Changes to an antibody Fv against rubrerythrin

The target is a bacterial rubrerythrin, a protein of the ferritin-like family. The site is a helical surface where many acidic and basic side chains lie among a few aromatic and aliphatic ones.

Target sequence: MALEMDFSRLDGQDALDIAIVIEDEAQVAYEHLADWVAGDGNTEAAEFFKRMAVREKRHKEEITARRAELFGDSPPRYDDAAPWEAEVPDYEALGRKVSLEEAFNVAMGAETRAHDFYAGALEYIEEPKIAELFDWLRKAELEHQRMLTEEMEQHLG

Starting Fv: VH: QVQLVQSGSELKKPGASVKVSCKASGYLSDDYVINWVRQAPGQGLEWMGWIEVDDGYPTYAQGFTGRFVFSLDTSVSTAYLQISSLKAEDTAVYYCARSGDPDVFDYESDDYIAVWGQGTTVTVSS VL: DIQMTQSPSTLSASVGDRVTITCRASQSISNWLAWYQQKPGKAPKLLIYKASTLQSGVPSRFSGSGSGTEFTLTISSLQPDDFATYYCQQDYISPYTFGQGTKLEIK

All structures and binding effects here are calculated, not measured, and may be mistaken. Binder residues are marked HC (heavy chain) or LC (light chain), and unmarked residues belong to the target. Numbering runs sequentially along each chain, without an antibody numbering scheme. Each variant is built on the working design, the best so far, which at first is the starting Fv.

The first variant makes two changes in CDR-L3, LC Y92W and LC P95F. LC Tyr92 rests on Arg138, while LC Pro95 only grazes Arg146. The pair comes out about level in the prediction and is not kept. The tryptophan spreads over Arg138, Lys139 and Leu142, with a backbone hydrogen bond to Lys139, but the phenylalanine hardly reaches the target. LC Tyr96 loses its hydrogen bond to Glu143, which may offset the added packing.

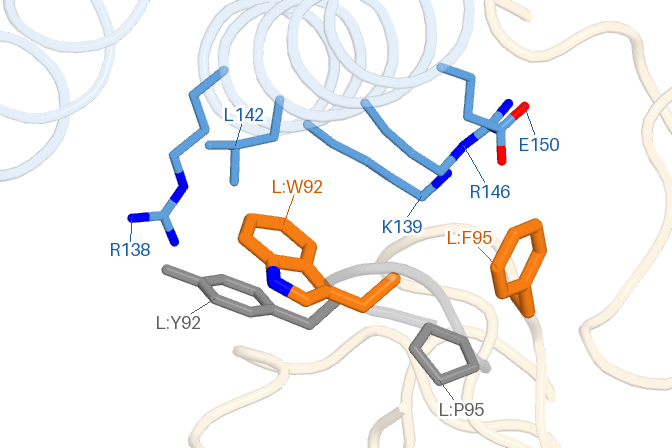
LC Y92W and LC P95F, with old side chains in gray, new ones in orange, and target Arg138, Lys139, Leu142, Arg146 and Glu150 in blue. These views use one predicted model apiece and draw its polar contacts as dashes; the text goes by what most predictions agree on, which may be fewer bonds.

Next are HC Y107E in CDR-H3 and LC S30Y in CDR-L1. HC Tyr107 lies against Arg66 and hydrogen-bonds to it, and LC Ser30 brushes Asp135. The calculation favors this variant, which becomes the working design. The glutamate forms a salt bridge with Arg66, despite sitting near Glu69 and Glu132. The new tyrosine covers Arg138, and LC Tyr92 shifts onto Lys139. Either the charge pair or the wider aromatic coverage could supply the gain.

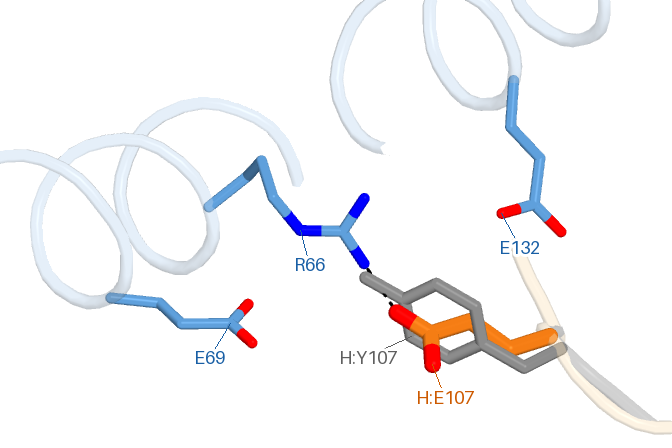
HC Y107E with target Arg66, Glu69 and Glu132.

HC Y57H, in CDR-H2, is paired with LC Y92R. HC Tyr57 sits against Phe48, Arg51 and Met147 and hydrogen-bonds to Glu151, while LC Tyr92 contacts Lys139 and Leu142. The variant is computed to be strongly unfavorable and is dropped. The Fv can no longer be placed reliably, so there are no new contacts to read. A smaller ring may fill the pocket poorly, or the arginine may be repelled by Arg138 and Lys139.

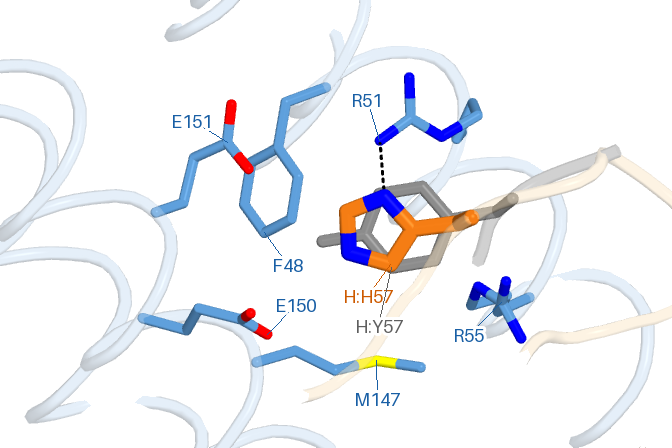
HC Y57H with target Phe48, Arg51, Met147 and Glu151.

Within CDR-H3, the next variant combines HC D103S and HC F105W. HC Asp103 forms a salt bridge with Arg55 and hydrogen bonds with His59 and His144. HC Phe105 nestles among Glu62, Glu132, Leu133 and Trp136. The pair comes out behind in the prediction and is set aside. The tryptophan keeps the same neighbors, but the serine offers only a hydrogen bond to Arg55, so losing the carboxylate's network is the likelier cause.

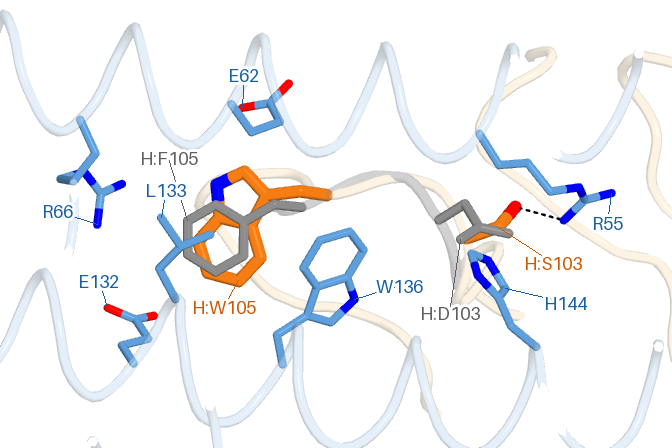
HC D103S and HC F105W with target Arg55, Glu62, Trp136 and His144.

HC Y57F is then combined with LC N31I. The first removes the hydroxyl from the tyrosine that bonds to Glu151, and the second replaces a CDR-L1 asparagine in faint contact with Asp135. The calculation strongly disfavors the variant, and the working design stands. No dependable bound structure emerges. Suspicion falls on HC Tyr57, now replaced in two large setbacks, though each time alongside another change.

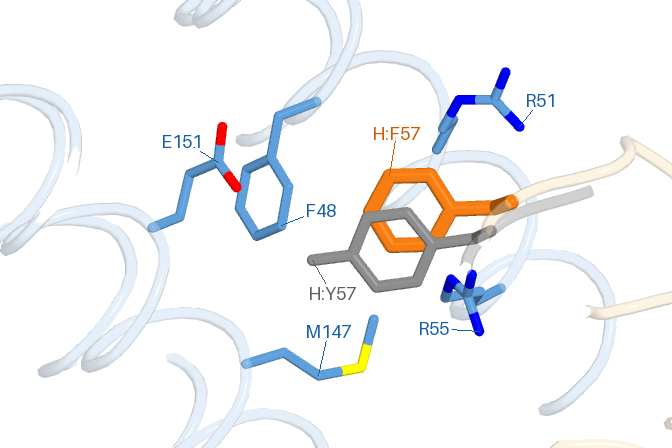
HC Y57F with target Phe48, Arg51, Met147 and Glu151.

LC S94W and LC Y96W put two tryptophans into CDR-L3. LC Ser94 hydrogen-bonds to Glu143 and Arg146, and LC Tyr96 at this stage only skims Lys139 and Glu143. This variant falls far behind in the prediction and is discarded. LC Trp94 leans on Arg146 without any of the serine's hydrogen bonds, and LC Trp96 finds no lasting partner. Bulk probably substitutes poorly for a small polar group here.

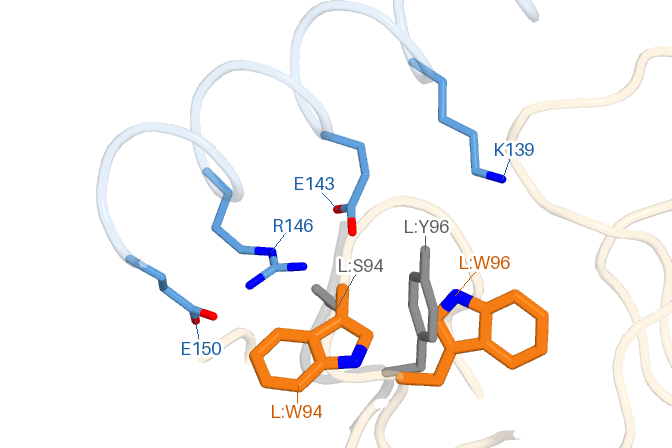
LC S94W and LC Y96W with target Lys139, Glu143 and Arg146.

The next changes are HC P102Y and LC Y92S. The backbone of HC Pro102 hydrogen-bonds to Trp136, and LC Tyr92 lies over Lys139 and Leu142. The result is computed to be very unfavorable, so neither is kept. The Fv docks differently, with the new tyrosine against Arg58 and the serine just reaching Gln154. The original placement may depend on the proline shaping CDR-H3, on the light-chain packing, or on both.

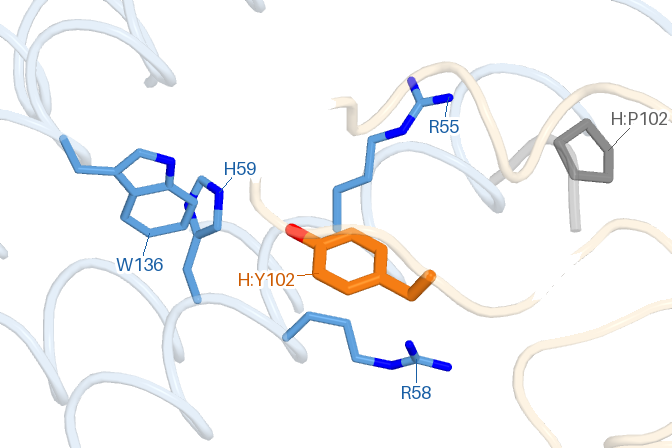
HC P102Y with target Arg55, Arg58, His59 and Trp136, the old binder overlaid on the new pose.

HC D111Y and LC D91N each replace an aspartate. HC Asp111 has no stable contact with the target, and LC Asp91 bonds to Lys139 through its backbone. The variant comes out ahead in the prediction, and both changes enter the working design. The tyrosine packs against Trp136 and hydrogen-bonds to it, while the asparagine retains the backbone bond. LC Tyr92 and LC Tyr96 gain hydrogen bonds to Lys139. These additions plausibly outweigh the loss of the salt bridge from HC Glu107 to Arg66.

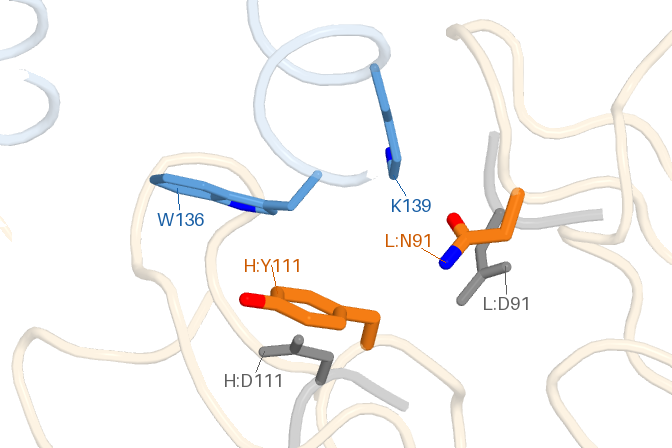
HC D111Y and LC D91N with target Trp136 and Lys139.

LC Y30E and LC I93W follow. LC Tyr30 covers Arg138, and LC Ile93 meets Leu142. The calculation disfavors the pair by a wide margin, and it is dropped. The glutamate does form a salt bridge with Arg138, but the tryptophan leaves Leu142 for Gln145 and Arg146, and LC Trp32 loses its packing and hydrogen bond with Asp135. The new charge pair apparently cannot pay for the disturbed light-chain fit.

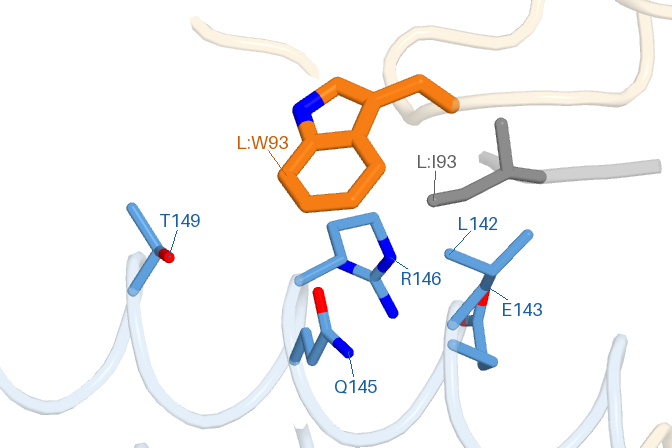
LC I93W with target Leu142, Gln145 and Arg146.

HC D101N and HC D106T alter two CDR-H3 aspartates, neither in steady contact with the target. The variant is computed to be favorable and becomes the working design. The new residues also stay off the target, so direct contacts do not explain the gain. Nearby, HC Asp103 adds a salt bridge to Arg58 and packing against His59. Shedding spare negative charge may help the loop settle, or ease its approach to a target that is acidic overall.

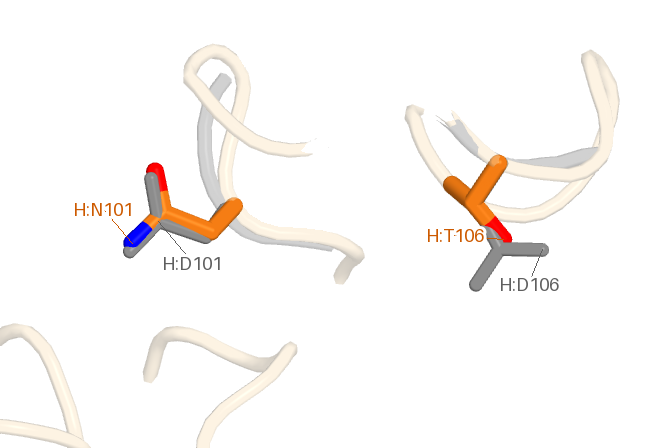
HC D101N and HC D106T, with no target residue near enough to draw.

The same loop next receives HC G100A and HC E108D. HC Gly100 has no regular partner, while HC Glu108 sits near the like charges of Glu132 and Asp135. The prediction is essentially unchanged, as is the working design. Neither new residue engages the target. The shorter acid escapes the repulsion, but HC Asp103 loses its Arg58 bridge and His59 packing, so the effects may cancel.

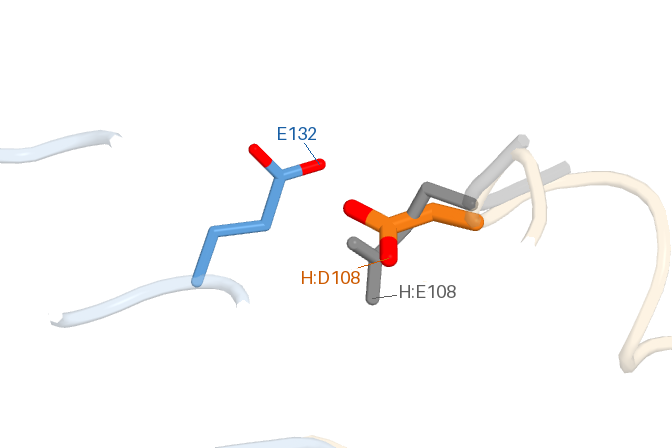
HC E108D with target Glu132.

HC D103V comes with LC N91P. HC Asp103 now bridges Arg55 and Arg58 and hydrogen-bonds to His59 and His144, and LC Asn91 has its backbone bond to Lys139. The calculation disfavors this variant, which is not carried forward. The proline preserves the backbone bond. The valine touches Arg55, His144 and Met147 but makes no polar bonds, and HC Tyr57 and HC Phe105 lose some packing. A nonpolar group seems a poor match for this cluster of arginines and histidines.

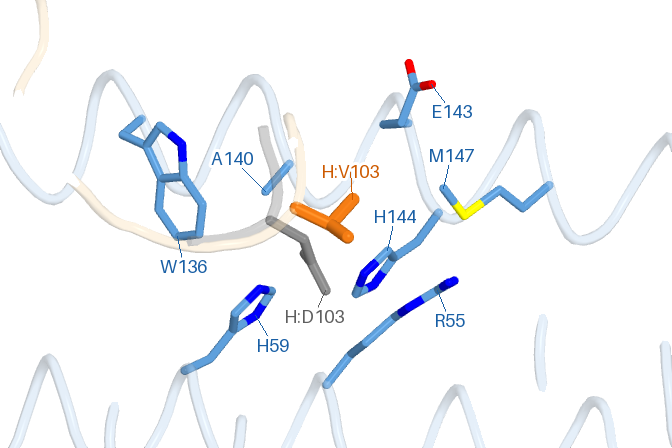
HC D103V with target Arg55, His59, His144 and Met147.

HC E108D returns, this time with HC D55A. HC Asp55 in CDR-H2 began with salt bridges to Arg51 and Arg55 but now scarcely reaches them, and HC Glu108 remains near Glu132 and Asp135. The variant is computed to be roughly neutral and is not adopted. Neither replacement holds a contact, and HC Tyr57 slips off Phe48 and Met147. Both changed positions appear peripheral.

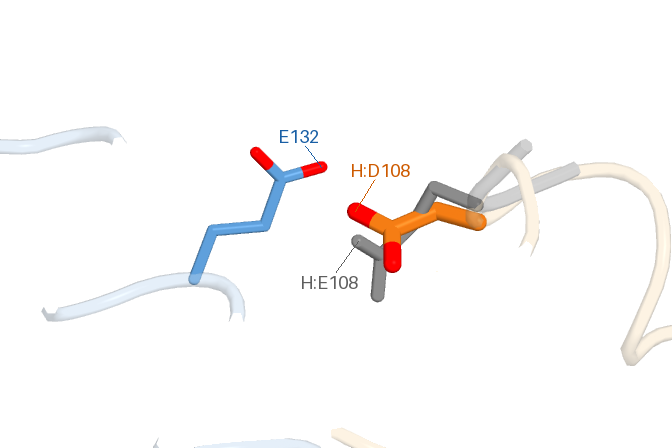
HC E108D beside target Glu132.

Another variant joins HC F105L to LC Y92E. HC Phe105 is surrounded by Glu62, Arg66, Glu132, Leu133 and Trp136, while LC Tyr92 contacts Lys139 and Leu142. In the prediction it roughly ties the working design, which is retained. The leucine keeps only Glu62 and Trp136. The glutamate stays against Leu142 and forms a salt bridge with Arg138. Either both rings are dispensable, or the new bridge compensates for lost packing.

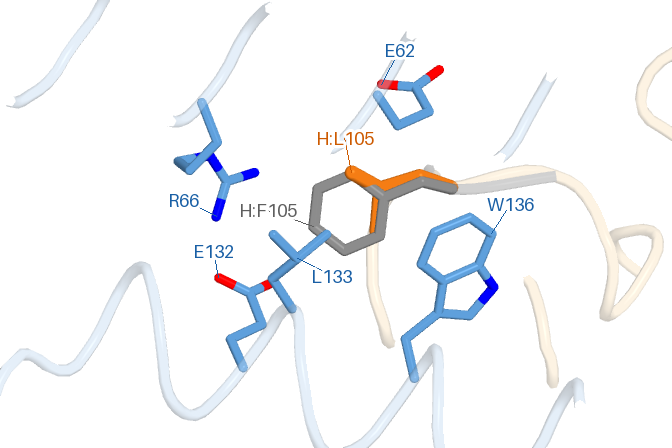
HC F105L with target Glu62, Arg66, Glu132, Leu133 and Trp136.

HC F105L is then paired with HC D103N, which swaps the carboxylate held by Arg55, Arg58, His59 and His144 for an amide of similar size. This combination is computed to be unfavorable and is left behind. The leucine again contacts Glu62 and Trp136. The asparagine still touches Arg55 and bonds to His144, but the salt bridges and the His59 bond are gone. Since the leucine was tolerated in the previous pairing, the missing charge is the probable cause.

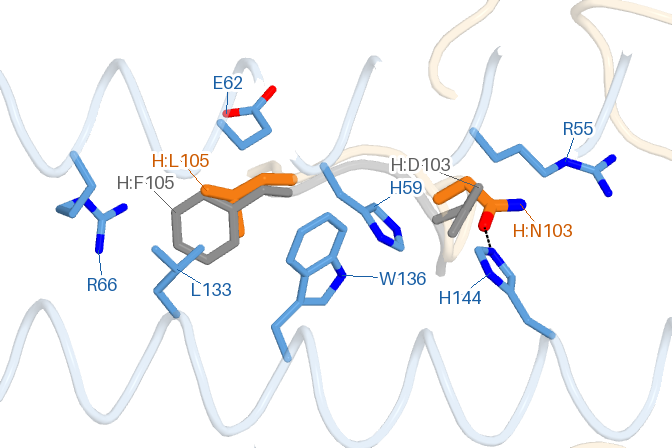
HC D103N and HC F105L with target Arg55, His59, Glu62, Trp136 and His144.

LC I93L and LC Y96L place two leucines in CDR-L3. LC Ile93 rests on Leu142, and LC Tyr96 hydrogen-bonds to Lys139. The calculation shows no real preference, so the working design stays. LC Leu93 keeps Leu142 and also reaches Glu143 and Arg146, whereas LC Leu96 loses touch with the target. The extra packing may balance the loss of polar contacts to Lys139 and Arg58.

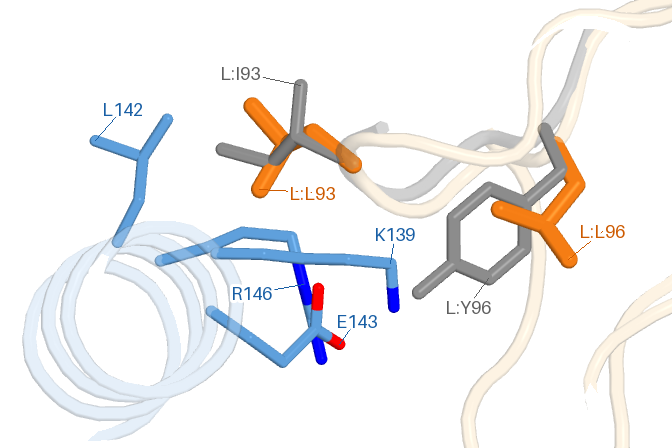
LC I93L and LC Y96L with target Lys139, Leu142, Glu143 and Arg146.

In CDR-H2, HC D55K is combined with HC T59Q. HC Asp55 lies at the fringe of Arg51 and Arg55, and HC Thr59 at the fringe of Arg146. The variant comes out about even in the prediction and is not kept. The lysine makes no stable contact, and the glutamine only brushes Glu150. HC Tyr57 loses its contacts with Phe48, Met147 and Glu151 at no evident cost, so those contacts alone do not explain the earlier setbacks involving that tyrosine.

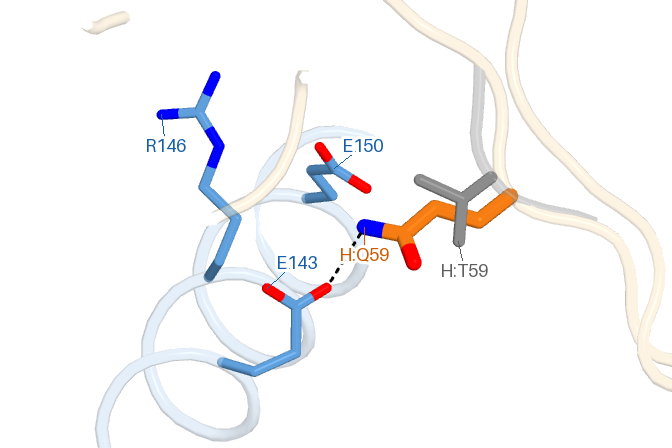
HC T59Q with target Glu143, Arg146 and Glu150.

The best design overall carries HC D101N, D106T, Y107E and D111Y, together with LC S30Y and D91N. It comes out far ahead of the starting Fv in the prediction, and its interface is modelled with confidence.

Final Fv: VH: QVQLVQSGSELKKPGASVKVSCKASGYLSDDYVINWVRQAPGQGLEWMGWIEVDDGYPTYAQGFTGRFVFSLDTSVSTAYLQISSLKAEDTAVYYCARSGNPDVFTEESDYYIAVWGQGTTVTVSS VL: DIQMTQSPSTLSASVGDRVTITCRASQSIYNWLAWYQQKPGKAPKLLIYKASTLQSGVPSRFSGSGSGTEFTLTISSLQPDDFATYYCQQNYISPYTFGQGTKLEIK

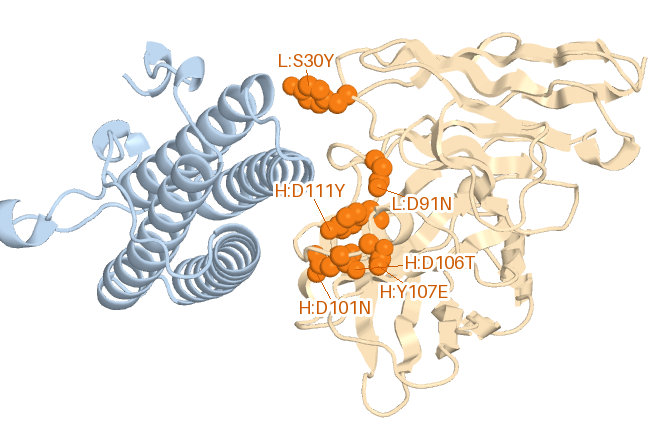
The whole final complex, with the target in pale blue, the binder in pale orange, and side chains that differ from the start as orange spheres.

Against this target, the predictions most consistently favor an aspartate at HC 103, facing Arg55, Arg58, His59 and His144. Variants with serine, valine or asparagine there all fall behind, though each carries a second change. HC Glu52 and HC Asp54 pair with the same arginines. Acids without a partner appear better replaced, by neutral polar residues at HC 101 and 106 and by a tyrosine that reaches Trp136 at HC 111. HC 105 suits a hydrophobic side chain against Trp136, and HC Tyr57 and HC Pro102 are safest retained.

On the light chain, the predictions favor aromatic rings at LC 30 and 32 over Asp135, Arg138 and Lys139, a neutral asparagine at LC 91, an aliphatic residue at LC 93 against Leu142, and a small hydrogen-bonding serine at LC 94 for Glu143 and Arg146. There is latitude at HC 55, 59 and 108, and LC 92 accepts tryptophan or glutamate in the pairings tried. The changes to avoid, with the caution that none is tested alone, are tryptophans at LC 93, 94 and 96, arginine or serine at LC 92, glutamate at LC 30, and removal of the charge at HC 103.